# Minibinder design against an archaeal nucleotidyltransferase domain protein

The target is the polymerase beta nucleotidyltransferase domain-containing protein from a Thermoprotei archaeon.

Target sequence: MSYRALEAVERLGRRALAVVLFGSCVYSPRRARDVDLLVIVDELRDLHEKVALEVEVSRSLRRELGRAVDVVVLDLESFKENLAVGTFLSGLVLGYRVLHDTIGVDELLEKLFSELAEEDYIYVKGRRWNLSAVARAKLRRRSASSNRELCEPSDV

Starting binder sequence: MSEDEILRLIEEAMQEYFEAADELDDETYERFEDENAERMNAAAETGDLGAVLRAVQQMLQLVLAAQ

Folding the sequences together gives this model.
């Protein structure tokens, strides 16, 4: 999947910095009719180029997977601007899978999860959820993973 | 139980819930999602992570029993 997406982006003259699966295909794969894919590229000239990349990646992966692929293409600056509550990226708190990464996607998402941890409610797929505890767990798991091998006690 | 341990258990139970719920038929899945979002939200309003953990564990038990 990610290899095909990288090829499609390169064919249109850009470089994929990261490729991320998100949405129901990650946490409810048997129910998901579509695959949701985020592709972060080095640069976008304008909205027309964004749409052209989205269509080409979607077309290439649909041929490979035999399923609809909903592709969102952002350049790095736009991705960072979307690391806020109320954007479509909020749903990543339920689960995401990094397929290709040159920019530290997990670390960048910590900003978004920090904001989500302070929210009473967000909307995910039209349902209102208080996911603050899940966001807090994501932040704690990331921190614990960074320190685990140095801090593991022998007899607990 | 430490706060870190409670949060870990909440996340693990949520992951198990989604994995189990994925095997339900569509109508049952949507009903469980609606009911369980409300159950989790009510627990979260108490400000007690233990209540959230118990709510998520109940969500998981209900889904497993529906299989």
């Amino acid at each position: 999947m990610s290899y095909r997406a990288l090829e499609a982006v390169e064919r249109l003259g850009r470089r994929a910095l990261a490729v991320v699966l998100f949405g129901s295909c990650v946490y409810s794969p048997r129910r998901a009719r579509d695959v949701d894919l985020l592709v972060i590229v080095d640069e976008l000239r304008d909205l027309h180029e964004k749409v052209a990349l989205e269509v080409e990646v979607s077309r290439s992966l649909r041929r490979e997977l035999g399923r609809a692929v909903d592709v969102v293409v952002l350049d790095l600056e736009s991705f960072k601007e979307n690391l806020a509550v109320g954007t479509f990226l909020s749903g990543l708190v339920l689960g995401y899978r990094v397929l290709h990464d040159t920019i530290g996607v997990d670390e960048l998402l910590e900003k978004l999860f920090s904001e989500l941890a302070e929210e009473d409610y967000i909307y995910v797929k039209g349902r209102r959820w208080n996911l603050s505890a899940v966001a807090r767990a994501k932040l704690r798991r990331r921190s614990a993973s960074s320190n685990r091998e140095l801090c593991e006690p022998s007899d607990v | 139980m430490s706060e870190d341990e409670i949060l870990r258990l909440i996340e693990e139970a949520m992951q198990e819930y989604f994995e189990a719920a994925d095997e339900l038929d569509d109508e049952t899945y949507e009903r469980f999602e609606d009911e369980n979002a409300e159950r989790m939200n009510a627990a979260a309003e108490t400000g007690d992570l233990g209540a959230v953990l118990r709510a998520v564990q109940q969500m998981l038990q209900l889904v497993l029993a529906a299989q």

All structures here are computer models, and the effects on binding are predicted from them rather than measured.

Candidate 1. E3W/L7Q/D26W is predicted to bind worse than the starting binder, which is the reference (the best design so far). In the reference, binder Glu3 forms salt bridges with target Arg136 and Arg140, and binder Asp26 with target Arg31. Binder Leu7 lies against the target helix at Ala133, Arg136, Ala137 and Arg140. The candidate has no reliable bound model, but losing two acids and making a hydrophobic contact polar could each contribute.

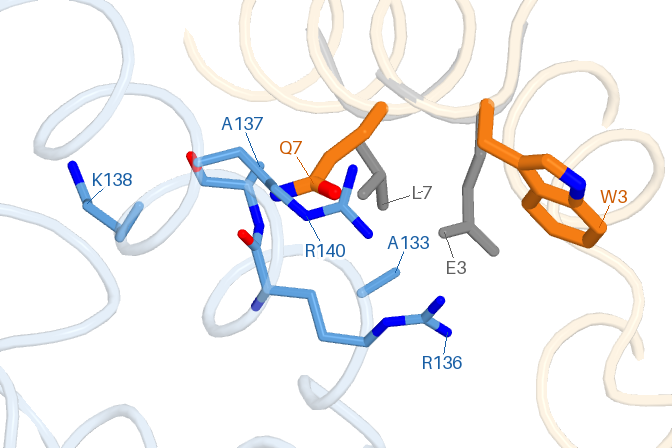
L7Q and E3W overlaid on the reference pose near target Ala133, Arg136, Ala137 and Arg140, with old side chains gray, new ones orange and target residues blue. Only one of the repeated predictions is pictured each time, with dashes for its possible hydrogen bonds; the text counts only contacts that most of the models share.

Candidate 2. R8E/L24F/D25A is predicted to destabilize the complex. Binder Arg8 only grazes target Arg141, while in the binder's loop Leu24 hydrogen-bonds through its backbone to target Arg31 and Asp25 brushes the same residue. These side chains do little at the interface and the new pose is uncertain, so the contacts do not explain the loss.

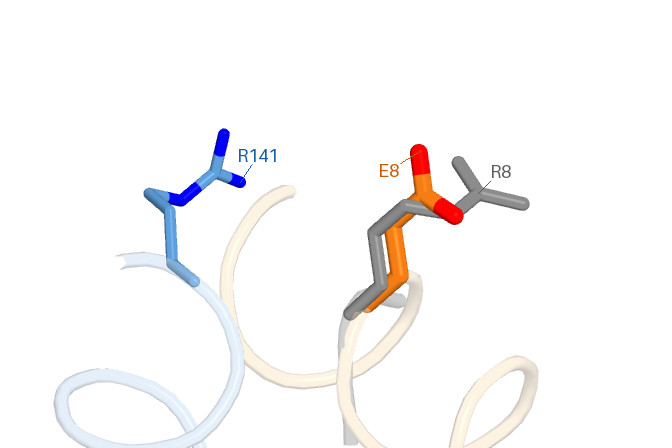
R8E overlaid on the reference pose beside target Arg141.

Candidate 3. With E3T/D4E/A44F, the predicted binding is worse. Binder Glu3 and Asp4 both pair with target Arg140 in the reference, and binder Ala44, on helix 2, rests against target Asn130. The candidate cannot be placed reliably. Threonine removes a charge and phenylalanine may be too large for the alanine's space, but their effects cannot be separated.

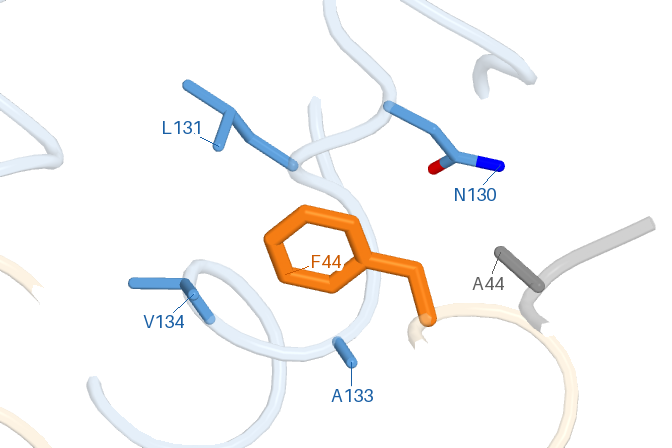
A44F with target Asn130, Leu131, Ala133 and Val134.

Candidate 4. E3W/D34Q is predicted to bind worse. It removes the charges behind the salt bridges from binder Glu3 to target Arg136 and Arg140, and from binder Asp34 to target Arg127. The new contacts are unknown, though weaker attraction to this arginine-rich surface is a plausible cause.

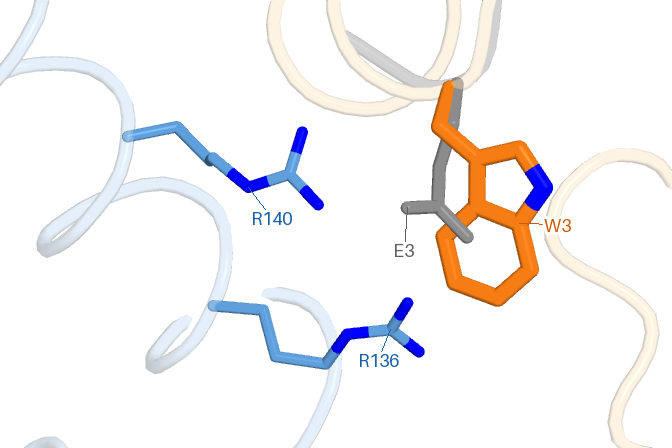
E3W on the reference pose, with target Arg136 and Arg140.

Candidate 5. The prediction for E3D/E30I/E33A is a less stable complex. Aspartate keeps the charge of binder Glu3 but has less reach toward target Arg136 and Arg140. The other replacements remove two binder acids near target Arg127, where Glu33 makes close contact and Glu30 a marginal one. Either reach or charge could matter, and no dependable pose is available to distinguish them.

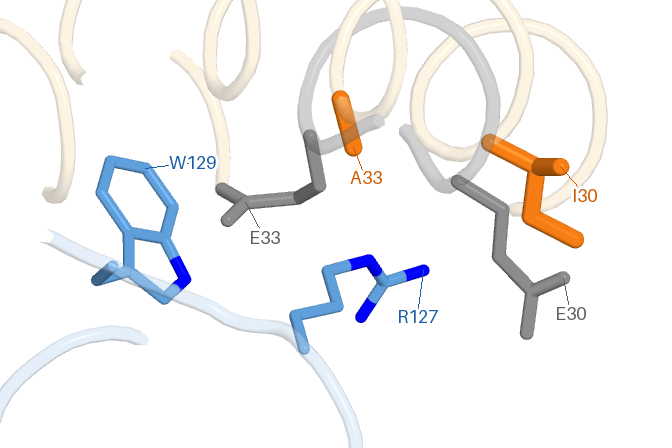
E33A and E30I on the reference pose, near target Arg127 and Trp129.

Candidate 6. A37V/E45R is predicted to destabilize the complex. In the reference, binder Ala37 sits against Trp129 on a target strand, and binder Glu45 hydrogen-bonds to target Tyr121. The new arrangement is unresolved. Arginine cannot accept a hydrogen bond as a carboxylate does and brings positive charge toward a basic surface, although the valine may also contribute.

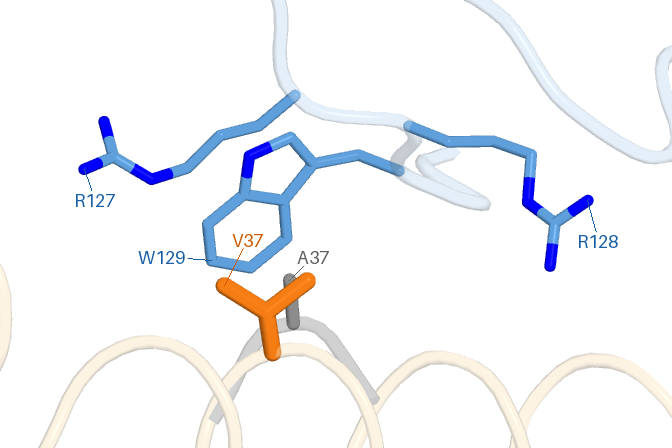
A37V overlaid on the reference pose beside target Arg127, Arg128 and Trp129.

Candidate 7. For E35M/M40F, worse binding is predicted. Binder Glu35 has no persistent target contact, whereas binder Met40 fits against target Trp129 and Leu131. A rigid ring may suit that spot less well than flexible methionine, but there is no trustworthy pose to confirm it.

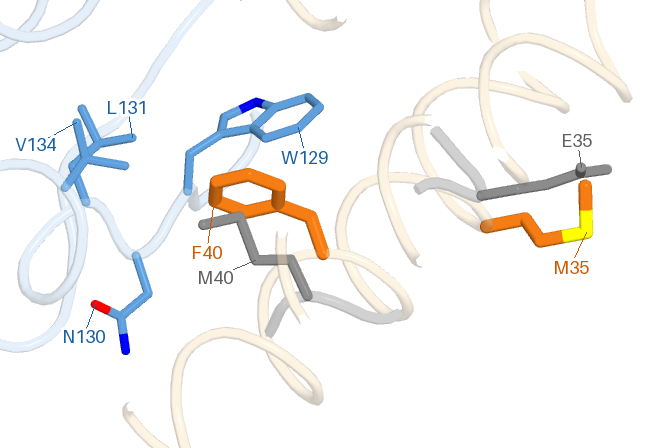
M40F and E35M with target Trp129, Asn130, Leu131 and Val134.

Candidate 8. E11D/V52Y is predicted to bind worse. Binder Glu11 lies over target Ala137 and forms salt bridges with target Lys138 and Arg141, while binder Val52, on helix 3, just reaches target Ala133. The candidate's placement is uncertain. The shorter acid may miss its partners, or the tyrosine may crowd its surroundings.

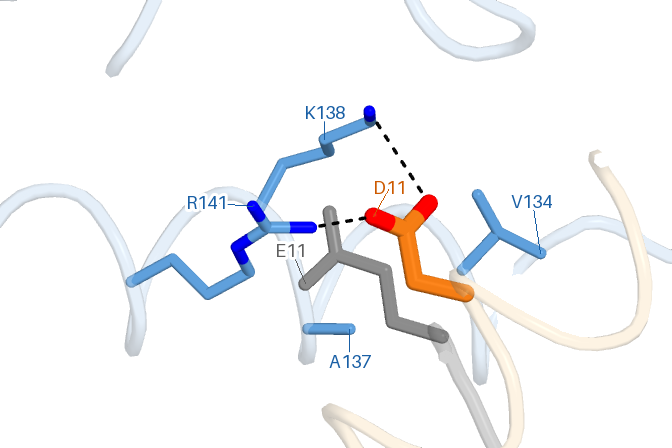
E11D with target Val134, Ala137, Lys138 and Arg141.

Candidate 9. E12Q/L49Q leaves the predicted stability about unchanged, and the reference stays. Binder position 12 loses a faint contact with target Arg141. Binder Leu49 rests on target Arg136, whereas Gln49 only skims that residue and target Ala133. Elsewhere, binder Glu3 loses its salt bridge to target Arg136. Gains may offset these losses: binder Met14 meets target Val134, binder Glu19 meets target Ser28, and binder Gln15 hydrogen-bonds to the backbone of target Leu94.

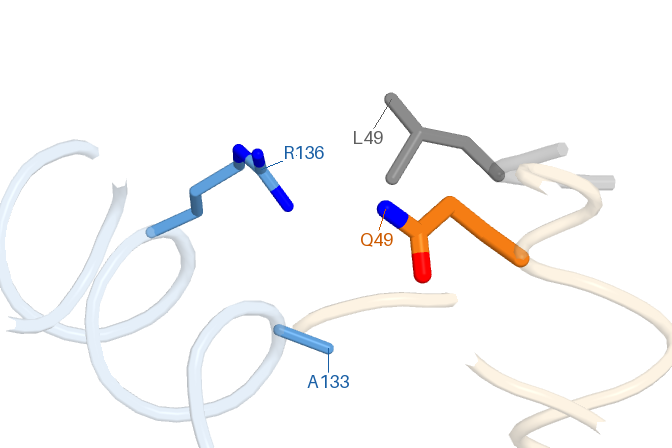
L49Q beside target Ala133 and Arg136.

Candidate 10. E12Y/L24V is predicted to destabilize the complex. Binder Glu12 hardly engages target Arg141, and binder Leu24 bonds to target Arg31 through backbone atoms that valine also has. With the new pose unsettled, the contacts offer no clear explanation.

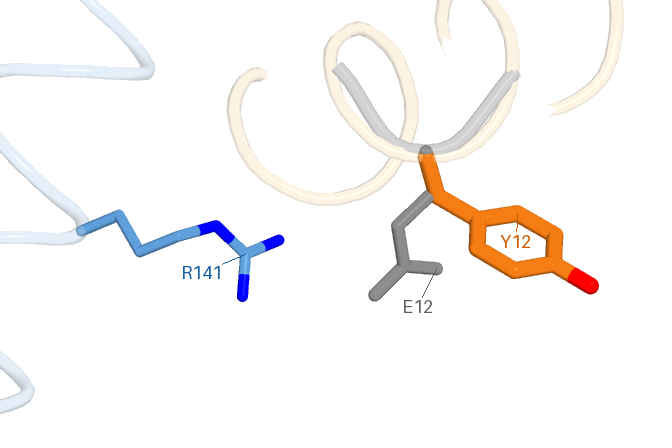
E12Y on the reference pose, next to target Arg141.

Candidate 11. With E11V/A37L, the design is predicted to bind worse. Valine cannot make the salt bridges from binder Glu11 to target Lys138 and Arg141, and leucine adds bulk where binder Ala37 meets target Trp129. No reliable pose emerges. Together with candidate 8, this suggests that position 11 favors a long acidic side chain, though neither candidate changes it alone.

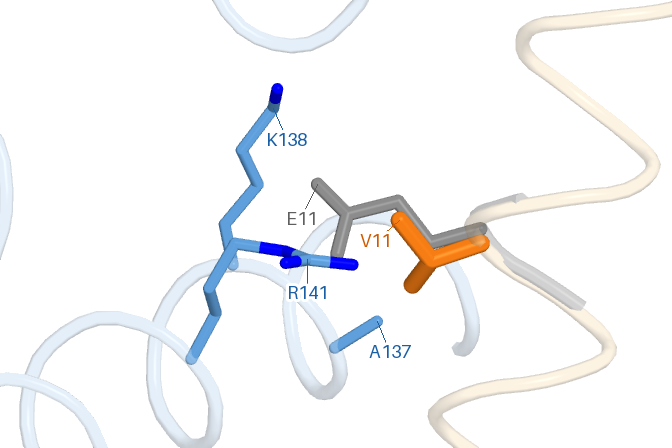
E11V overlaid on the reference pose near target Ala137, Lys138 and Arg141.

Candidate 12. F18Y/A37I/E45D is predicted to stabilize the complex greatly and becomes the reference, with all three replacements carried forward. Binder Ile37 touches both Arg127 and Trp129 of the target, where alanine reaches only the tryptophan. Binder Asp45 keeps the hydrogen bond to target Tyr121, and binder Tyr18 stays against target Tyr27 but leaves target Leu94. Binder Met14 gains contact with target Val134, while binder Glu33 and Asn41 lose their packing against target Arg127 and Trp129, respectively. Fuller coverage of the strand by isoleucine may help. However, valine and leucine at position 37 both appear in poorer candidates, so added bulk is no guarantee, and no single replacement can take the credit.

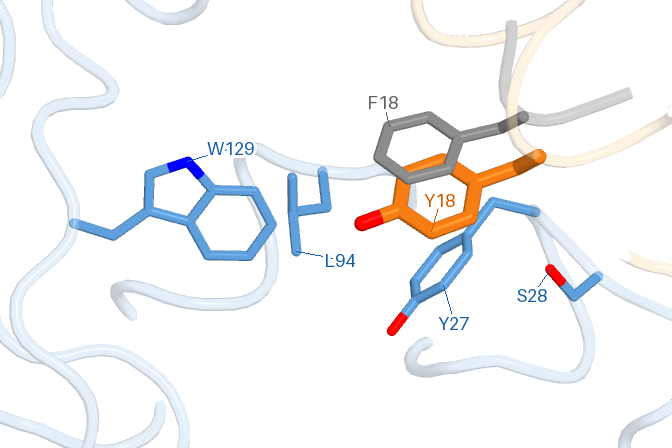
F18Y with target Tyr27, Ser28, Leu94 and Trp129.

Candidate 13. E30N/D45V is predicted to bind far worse than the new reference. There, binder Glu30 forms a salt bridge with target Arg127, and binder Asp45 hydrogen-bonds to target Tyr121. The candidate has no dependable pose, but asparagine lacks the charge for the first interaction and valine lacks the polar group for the second.

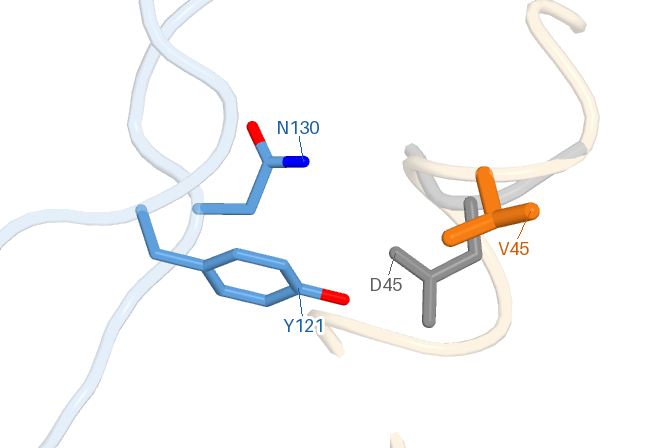
D45V beside target Tyr121 and Asn130.

Candidate 14. Y29H/D34E/D45I is predicted to destabilize the complex severely. In the reference, binder Tyr29 lies against target Arg31, and binder Asp34 pairs with target Arg127. Histidine offers a smaller ring, glutamate shifts the charge outward, and isoleucine at position 45 cannot keep the side-chain bond to target Tyr121. Any of these may matter, as the new contacts are unresolved.

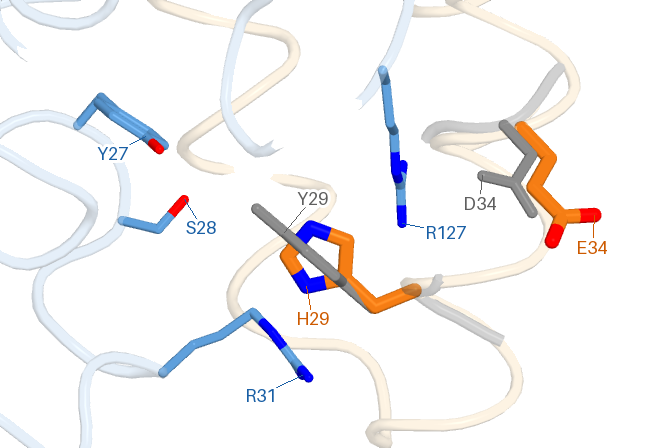
Y29H and D34E on the reference pose, with target Tyr27, Ser28, Arg31 and Arg127.

Candidate 15. For A21E/D45A, the predicted binding is much worse. Binder Ala21 makes only slight contact with target Arg31, and glutamate needs more room there. Alanine at position 45 again removes the partner of target Tyr121. Although the pose is uncertain, the repeated pattern points to a role for that acid.

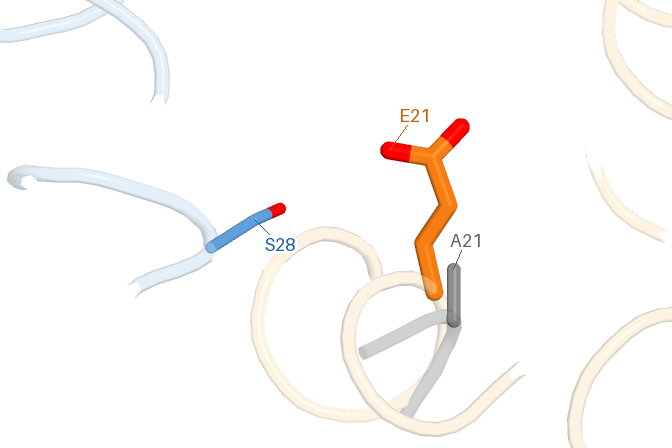
A21E overlaid on the reference pose near target Ser28.

Candidate 16. E3N/L24K/E30D is predicted to bind far worse. Binder Glu3 loses the charge that pairs it with target Arg136, and binder Glu30, the partner of target Arg127, is shortened. Lysine adds positive charge to the binder loop whose backbone bonds to target Arg31. Poorer charge matching is a reasonable inference, without a reliable bound model to check it.

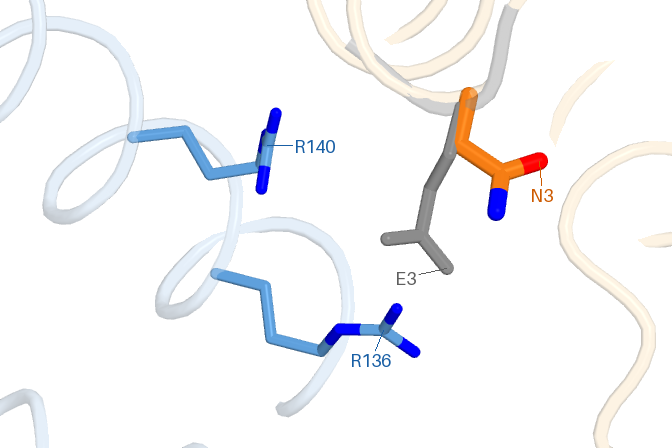
E3N on the reference pose, with target Arg136 and Arg140.

Candidate 17. D4E/Y17F is predicted to bind far better and becomes the reference. Binder Glu4 still lies against target Arg140 but lacks the salt bridge that Asp4 makes, and binder position 17 has no lasting target contact as either residue. Binder Arg8 now meets target Arg140 as binder Leu7 leaves it, and binder Met14 gains contact with target Trp129. Removing the tyrosine hydroxyl may let helix 1 settle differently, but the contacts do not clearly explain so large a gain. D4E also occurs in the poorer candidate 3, and neither replacement is tested alone.

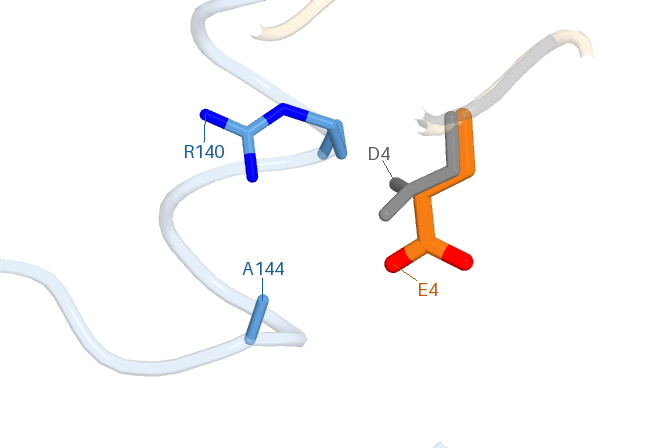
D4E beside target Arg140 and Ala144.

The best design overall is candidate 17, which carries D4E/Y17F/F18Y/A37I/E45D. It has a confidently modelled interface and is predicted to bind far better than the starting binder.

Final binder sequence: MSEEEILRLIEEAMQEFYEAADELDDETYERFEDENIERMNAAADTGDLGAVLRAVQQMLQLVLAAQ

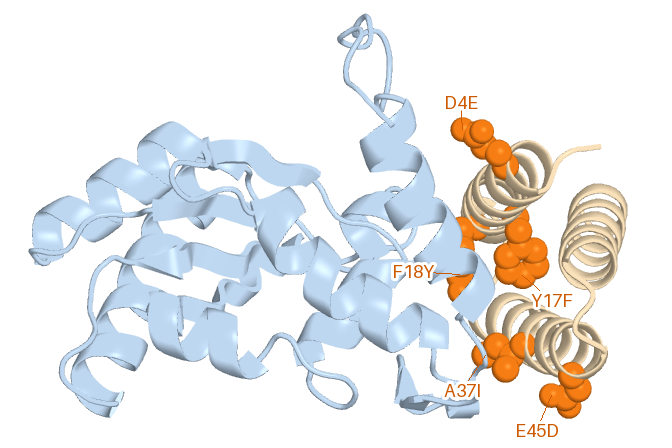
The final complex, with the target pale blue, the binder pale orange and side chains that differ from the start as orange spheres.

For this target, the predictions favor a binder that surrounds a hydrophobic patch with acidic side chains. Binder Met14, Ile37 and Met40 cover target Trp129, binder Leu7 and Leu49 rest on the target helix around Ala133, and the binder's aromatic Tyr18 and Tyr29 meet target Tyr27 and Arg31, respectively. Among the binder's acids, Glu3 pairs with target Arg136, and Glu11 with target Lys138, Arg140 and Arg141. Binder Asp22, Glu23 and Asp26 engage the target's Arg30–Arg31 loop, while binder Glu33 and Asp34 pair with target Lys125 and Arg127. Hydrogen bonds run from binder Asn41 to the target backbone at Arg128 and Asn130, and from binder Asp45 to target Tyr121.

The predictions favor keeping Tyr18, Ile37 and Asp45 together in the binder, and likewise Glu4 and Phe17. They disfavor removing the acid at position 45, shortening or neutralizing Glu3 or Glu11, replacing Leu24 in the loop, and placing large rings at positions 40, 44 or 52. Every candidate combines replacements, so each preference at a single position remains an inference.